The target is an SMI1-KNR4 cell-wall protein from Actinomycetes.

Target sequence: MISSEVGAVVETIRSSLPLEREWRMMNSMPGPARPPAPPDVPAAYLDFLAVADGFICGPVVLFDSATVPTMQFYADHQEDAPVRLTPETWFCAGTVNDEPWFIDRTDETVWGFPDTGVTWWMSDRFDQLAPSLERFFLGVVCGPAYLTLTAAEEGDQWCELLRRLGRLPGIADL

Starting minibinder sequence: MDKEEAFQYLMMNAGNYEAVKKFVEEYKDDEELKDLYELIKDIDDDFKVKEKVKEYLRNLAKR

Modelled complex:
Amino acid sequence: MISSEVGAVVETIRSSLPLEREWRMMNSMPGPARPPAPPDVPAAYLDFLAVADGFICGPVVLFDSATVPTMQFYADHQEDAPVRLTPETWFCAGTVNDEPWFIDRTDETVWGFPDTGVTWWMSDRFDQLAPSLERFFLGVVCGPAYLTLTAAEEGDQWCELLRRLGRLPGIADL
Amino acid sequence: MDKEEAFQYLMMNAGNYEAVKKFVEEYKDDEELKDLYELIKDIDDDFKVKEKVKEYLRNLAKR
Repeated sequence: MISSEVGAVVETIRSSLPLEREWRMMNSMPGPARPPAPPDVPAAYLDFLAVADGFICGPVVLFDSATVPTMQFYADHQEDAPVRLTPETWFCAGTVNDEPWFIDRTDETVWGFPDTGVTWWMSDRFDQLAPSLERFFLGVVCGPAYLTLTAAEEGDQWCELLRRLGRLPGIADL
Repeated sequence: MDKEEAFQYLMMNAGNYEAVKKFVEEYKDDEELKDLYELIKDIDDDFKVKEKVKEYLRNLAKR
């Protein structure tokens, strides 16, 4: 069940995204998904679709309902990968800089590959990013952990929006 | 589909190389995307296609 806090943040982002082409090309917060629901998805993902059918928040993507069924190949076993993934456990919910992040189907915790210097299928670091999709959205996508997750540099559009909304410290020189 | 929606499609689907190549071919006559088609049409390596698409989109967004 999506909290009113998530719904309010989604609405704020949707109304605050600049209309300029450069923002609309790289950022999207669409309305709720239309029926029918995609099959075989975690309850948390399905609940999020009730407020936004995916999103693009700078480098952070939540797959929309039409796309997500086609993207589960990320959860397939990679023969030589240090981390063994399986689609029975891991639901690929999106990407960060085109590298996947997942929901654990058993407890709905959110996991990904934090090592930005290593291609994800070669990384031996697979870490919990958040205790839930809701906390991932509020604290990571729309909060201070965005800076660490994306290694955002000065001038990052999404970082600028988050500062404008009071969701990051307003320190211009960081 | 307007161009901003087309770019969002490419951003969302960047890791699905078959979908990206098919989509870019469909827009090969578009003034902004035709150069992307020319860049990737002869590339057989899906990783290289992904890299070219991302770089192209980031450069377009800066214009």

All structures and binding effects described here are computed predictions, which only experiments could confirm.

What happens when F7D, M11F and A14Y are made together?

Result: The calculation strongly disfavors this mutant, so the starting sequence remains the working design. In the binder's first helix, Phe7 originally rests on target Met25, and Met11 on target Met26 and Ile56, while Ala14 only grazes target Asp98. The mutant has no reliable pose. Putting a charged aspartate against methionine could be costly, but either new ring might also be responsible.

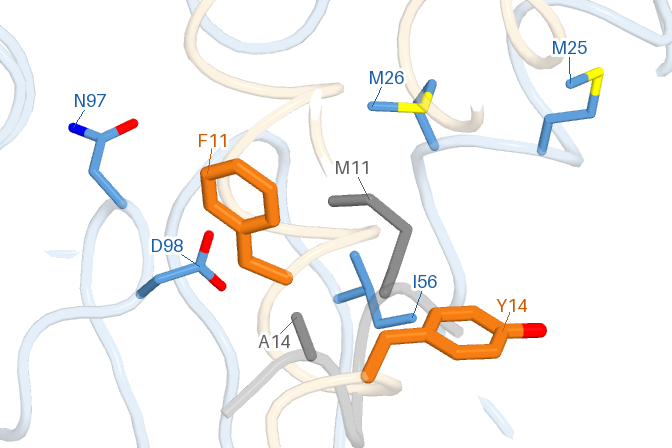
M11F and A14Y overlaid on the starting pose near target Met26, Ile56 and Asp98, with old side chains gray, new ones orange and target residues blue. Dashes in these pictures mark polar contacts in a single prediction; the discussion ignores those that don't recur across predictions.

How does Q8W, in the first helix, fare?

Result: It is favored by the calculation and becomes the working design. Binder Gln8 touched target Ile56 and hydrogen-bonded to the backbone of Arg24. Trp8 gives up that bond but spreads across target Ser28, Pro30, Gly54, Phe55, Ile56 and Asp64, hydrogen-bonding to the last. Tryptophan offers both a broad nonpolar face and a ring NH, which probably suits this mixed surface. The gain comes despite losses elsewhere, including binder Met11's contact with target Met26.

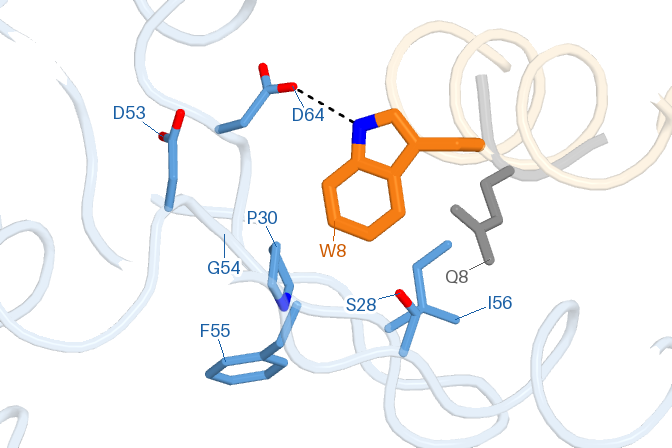
Q8W beside target Ser28, Pro30, Phe55, Ile56 and Asp64.

What about combining K3W, M11Y and M12Y?

Result: This mutant is heavily disfavored and is dropped. Binder Lys3 lay against target Arg21 and Met25, Met11 against Ile56, and Met12 across Ile56, Val61, Leu62, Phe63, Asp64 and Thr67. With the substitutions, no dependable complex is predicted. Rigid rings may fit poorly where flexible chains sat, though no single substitution can be blamed.

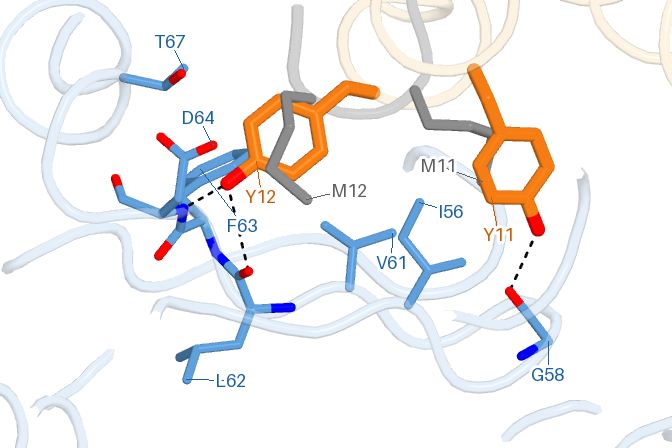
M11Y and M12Y near target Ile56, Val61, Phe63 and Asp64.

What does F47S do in the fourth helix?

Result: The calculation is indifferent, and the working design stays. Binder Phe47 touched target Trp121 in the starting complex, but has no persistent contact in the working design. Neither does Ser47, so the ring seems dispensable.

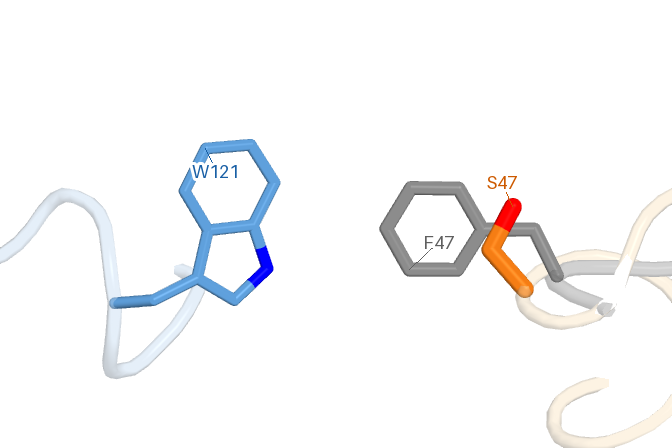
F47S with target Trp121.

How does the first helix respond to M12Q?

Result: The mutant is neither favored nor disfavored, and is not kept. Binder Gln12 stays against target Phe63 and Asp64 and loses methionine's contacts with Ile56, Val61 and Thr67. In exchange, its amide hydrogen-bonds to the backbone of target Leu62 and Asp64. Exposed backbone appears to let a polar side chain make up for lost packing.

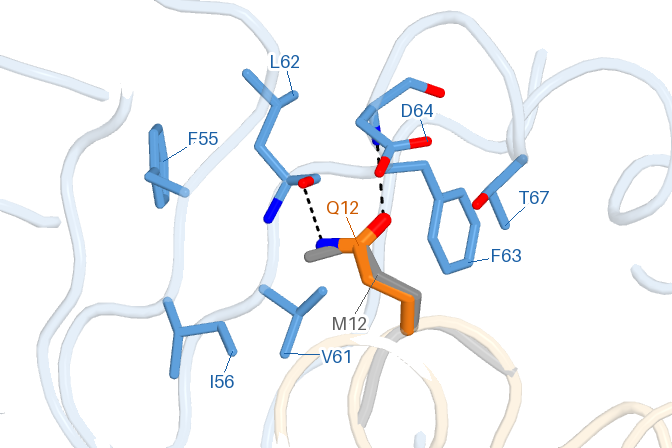
M12Q among target Ile56, Val61, Leu62, Phe63 and Asp64.

What follows from E4D, M11Q and F47W?

Result: The calculation shows no real preference, leaving the working design unchanged. Binder Asp4 preserves the salt bridge that Glu4 made with target Arg24. Gln11 still touches target Ile56 and adds a hydrogen bond to the backbone of Met25, while Trp47 finds no steady partner. Meanwhile binder Lys3 loses its contacts, so gains and losses may cancel.

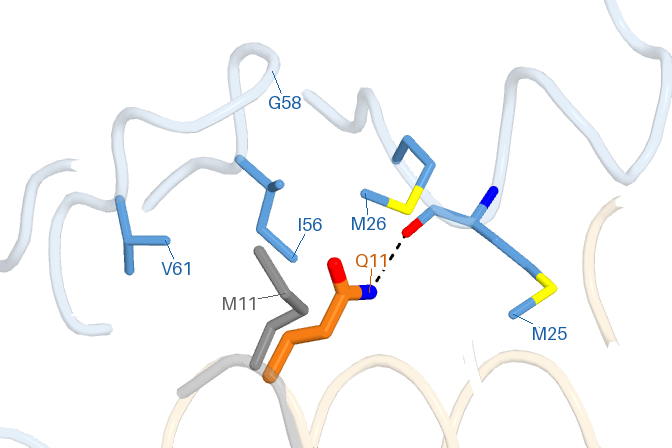
M11Q near target Met25, Met26 and Ile56.

What is the effect of G15Y, K50H and R63I?

Result: They are disfavored as a set and left behind. Binder Gly15, in the loop after the first helix, hardly reached target Phe73 and Tyr74; Tyr15 packs against both, plus Asp98 and Trp120. His50 settles on target Asp98, which Lys50 only brushed, and Ile63 loses arginine's faint contact with target Glu22. The added packing does not explain the decline. Losing glycine's flexibility, or positive charge near acidic residues, might.

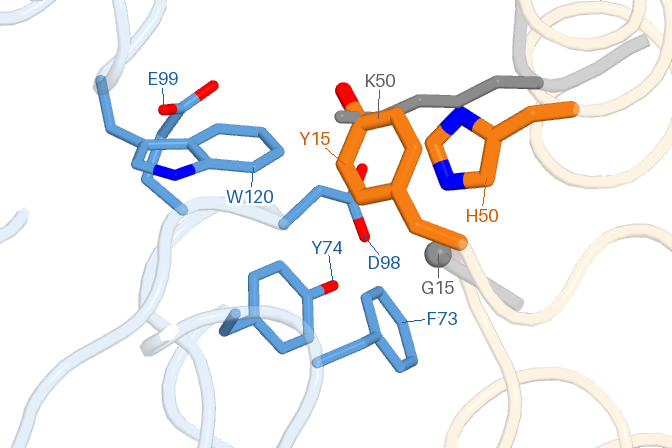
G15Y and K50H with target Phe73, Tyr74, Asp98 and Trp120.

How do N16Y, F47L and K54Y perform together?

Result: The calculation disfavors this mutant, and the working design stands. In the binder's loop, Tyr16 touches target Met71 and Phe73, just as Asn16 did. In the fourth helix, Leu47 reaches target Trp121, while Tyr54 nearly loses the contact Lys54 had with target Asp98. These changes do not single out a cause.

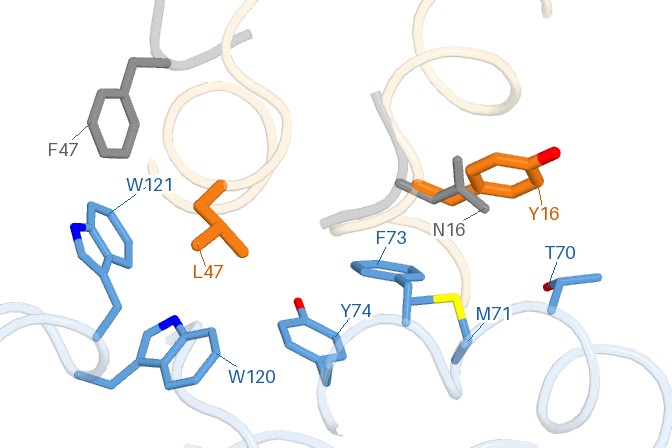
N16Y and F47L near target Met71, Phe73 and Trp121.

Where do F7L, W8L and K54P lead?

Result: The mutant is sharply disfavored and goes no further. No trustworthy pose emerges. Binder Phe7 had covered target Met25 and Met26, and Trp8 the patch from Pro30 to Asp64. Leucine is smaller than either and cannot supply tryptophan's hydrogen bond. Proline also replaces Lys54, which touched target Asp98, and may distort the fourth helix. Any of these could contribute.

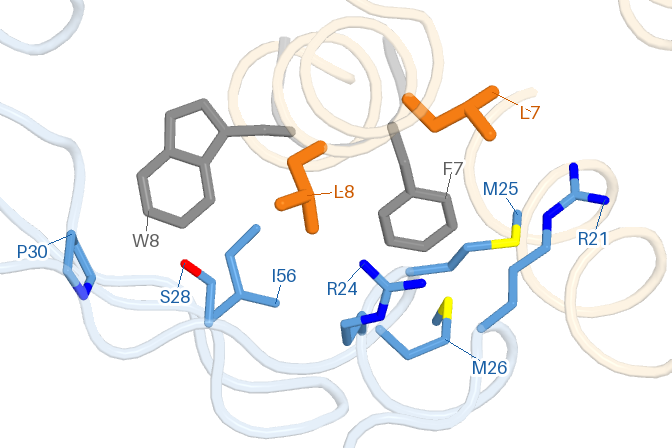
F7L and W8L beside target Met25, Met26, Pro30 and Ile56.

What does N16Y do by itself?

Result: It is strongly disfavored by the calculation and is discarded. Binder Asn16 sat against target Met71 and Phe73, but with tyrosine the complex cannot be modelled confidently. The loop may prefer asparagine's size or backbone geometry. Tyr16 did reach those same residues alongside F47L and K54Y, in a less severely disfavored mutant, so a simple lack of room is unlikely to be the whole explanation.

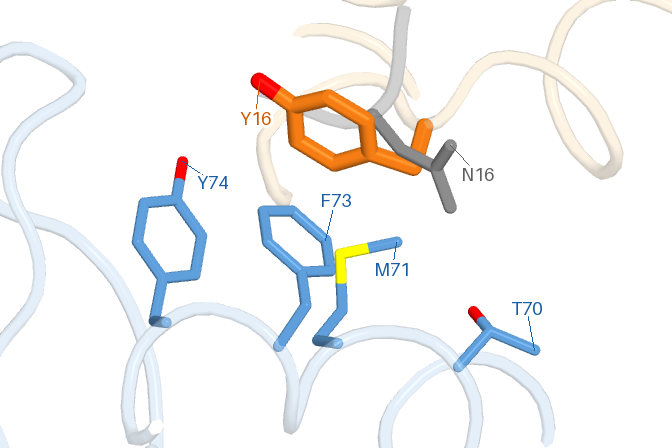
N16Y with target Thr70, Met71, Phe73 and Tyr74.

What comes of pairing D2Y with K54F?

Result: The calculation rates the pair about level with the working design, which is retained. Binder Asp2 only skimmed target Arg21, and Lys54 leaned on target Asp98. Neither replacement ring makes a lasting contact, suggesting that these peripheral interactions contribute little in this design.

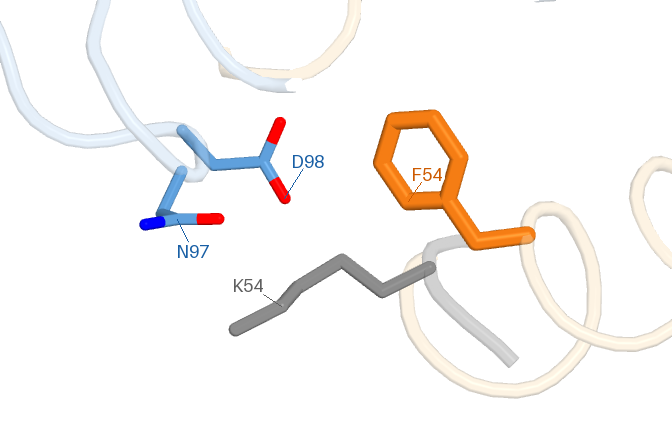
K54F near target Asn97 and Asp98.

How does the design take K3P, M11R and F47E?

Result: This mutant is favored, and all three substitutions pass into the working design. Binder Arg11 keeps methionine's contact with target Ile56 and adds a hydrogen bond to the backbone of Gly58, a plausible use for a long chain with a polar tip. Pro3 gives up lysine's contacts with target Arg21 and Met25, though proline often suits a helix's start. Glu47 has no steady partner. Salt bridges also form from binder Glu32 to target Arg21 and binder Lys54 to target Asp98. The credit belongs to the combination.

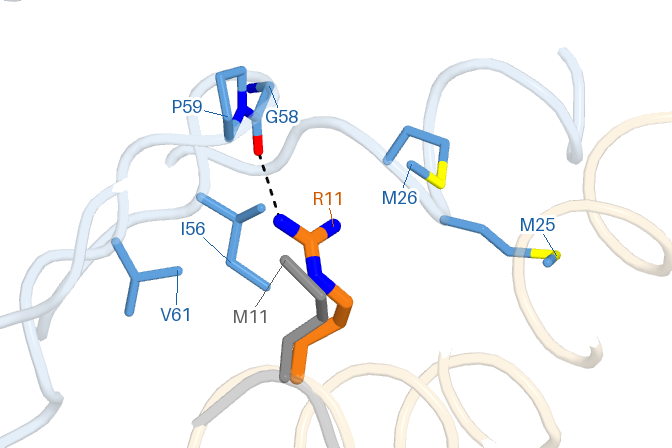
M11R beside target Ile56, Gly58 and Pro59.

What happens with G15I in the loop?

Result: The calculation disfavors it, so glycine stays. Binder Ile15 packs on target Phe73, Thr95 and Asp98, where Gly15 made almost no contact. However, binder Met12 loses target Leu62, and the salt bridge from binder Glu32 to target Arg21 disappears. Both bulky replacements tried here add packing in disfavored mutants, which suggests that the loop needs glycine's small size or backbone freedom.

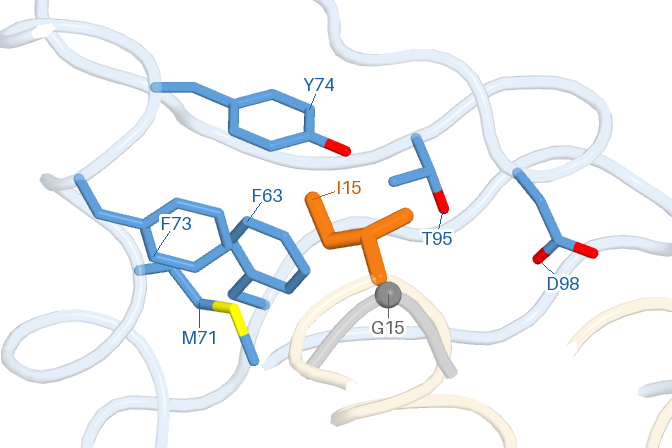
G15I among target Phe73, Tyr74, Thr95 and Asp98.

What about R11K, M12R and I40V?

Result: Together they are heavily disfavored, and none is adopted. The predicted pose becomes unreliable. Lysine may not reproduce binder Arg11's bond to target Gly58, and Arg12 brings a charge to where methionine covered target Ile56, Val61 and Phe63. Ile40, in the third helix, had no regular target contact, though shortening it could affect the binder's fold. The effects cannot be separated.

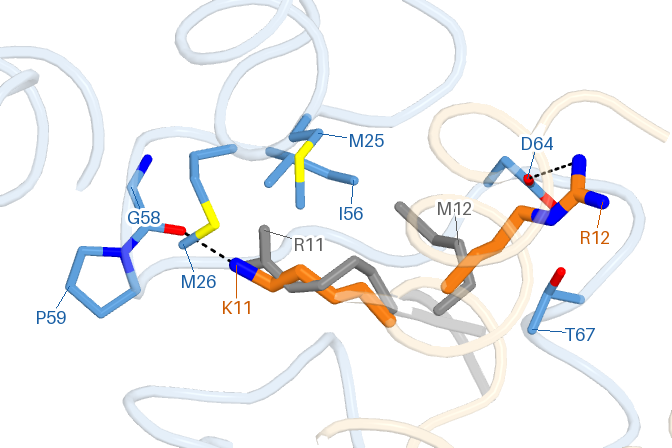
R11K and M12R near target Ile56, Gly58, Asp64 and Thr67.

How do A14N and A61P compare with the working design?

Result: The calculation favors neither version, so the alanines remain. Binder Asn14 makes fuller contact with target Asp98. Near the end of the fourth helix, Pro61 keeps alanine's contact with target Met26 and swaps Met25 for Glu22. Binder Lys50 and Lys54 gain hydrogen bonds to the target backbone at Asp98 and Asn97, with no net predicted benefit.

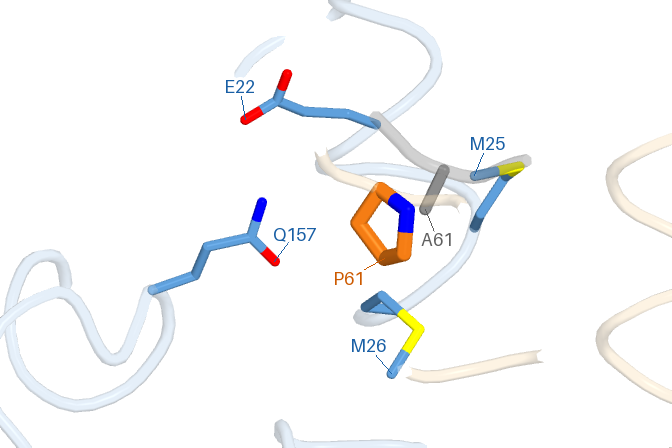
A61P with target Glu22, Met25 and Met26.

What do E32D and A61K bring?

Result: The pair is disfavored by the calculation and set aside. Binder Asp32 retains glutamate's salt bridge with target Arg21. Lys61 still touches target Met26 but loses alanine's contact with Met25. A long, charged side chain may suit these methionines less well than compact alanine or proline, although the shorter acid could also matter.

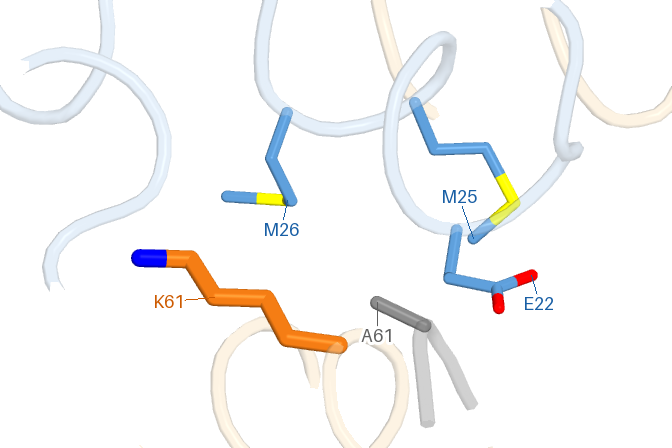
A61K beside target Glu22, Met25 and Met26.

What happens when W8Q is joined by R11F?

Result: The calculation disfavors the mutant, and the working design keeps Trp8 and Arg11. Binder Gln8 regains its hydrogen bond to the backbone of target Arg24, but loses Pro30, Gly54, Phe55 and Asp64. Phe11 packs on target Ile56 and Val61, yet its ring cannot replace arginine's bond to Gly58. The outcome fits the earlier gain from Q8W, though both substitutions may contribute.

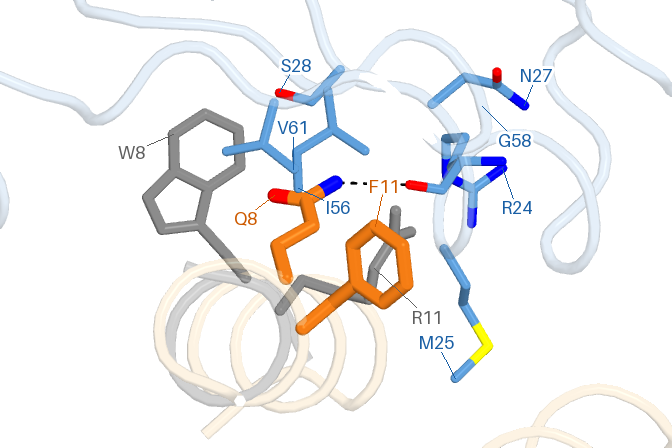
W8Q and R11F near target Arg24, Ser28, Ile56, Gly58 and Val61.

How do F7Y and K52L fare?

Result: They are favored by the calculation and enter the working design. Binder Phe7 was touching only target Met25, whereas Tyr7 covers Met25 and Met26, whose flexible sulfur-containing chains pair well with aromatic rings. Position 52 has no steady target contact before or after, so any effect of leucine is probably indirect. Binder Arg63 gains a backbone hydrogen bond to target Arg21, while binder Glu32 loses its salt bridge there. Neither substitution was tested alone.

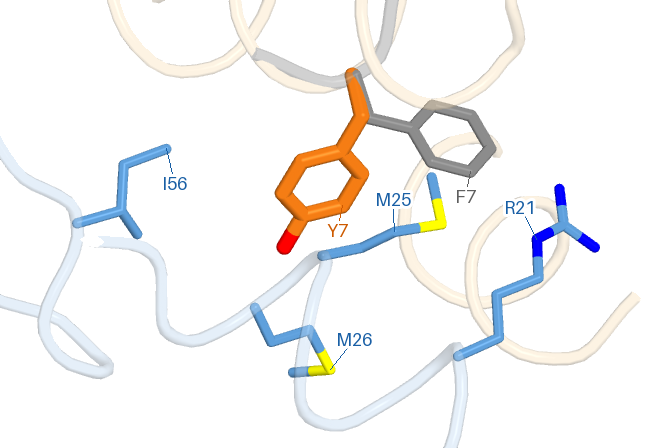
F7Y with target Arg21, Met25, Met26 and Ile56.

This last mutant is the best design overall. It carries K3P, F7Y, Q8W, M11R, F47E and K52L, has a confidently predicted interface, and is strongly favored over the starting design.

Final sequence: MDPEEAYWYLRMNAGNYEAVKKFVEEYKDDEELKDLYELIKDIDDDEKVKELVKEYLRNLAKR

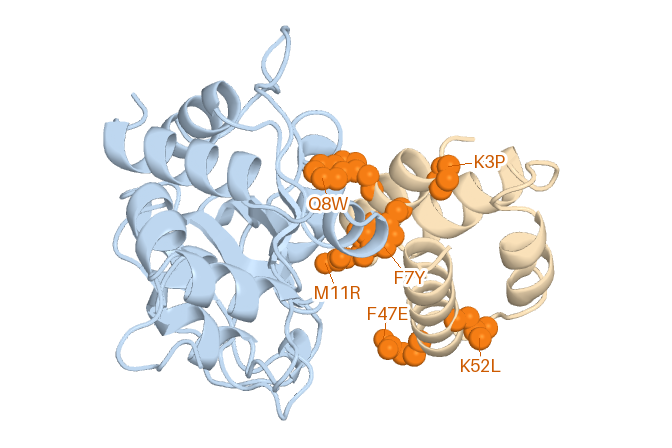
The final complex, with the target pale blue, the binder pale orange and side chains that differ from the start shown as orange spheres.

For this target, the predictions favor an interface carried by the binder's first helix. The clearest preference is tryptophan at position 8, covering target Pro30, Phe55 and Ile56 and hydrogen-bonding to Asp64. Around it, the favored designs have an aromatic ring at position 7 against target Met25 and Met26, an acid at position 4 facing target Arg24, and arginine at position 11 spanning target Ile56 and Gly58, though these were never tested singly. Position 12 accepts methionine for packing or glutamine for backbone hydrogen bonds near target Leu62 and Asp64.

At the edges, the predictions favor keeping binder Gly15 and Asn16, and a compact residue at position 61 beside target Met26. Binder Lys50 and Lys54 meet target Asp98, but Lys54 appears replaceable, and position 47 tolerates varied side chains. The changes to avoid are bulky residues at positions 15 and 16 and, less certainly because they came in combinations, smaller residues at 7 and 8, rings at 11, and tyrosine or arginine at 12.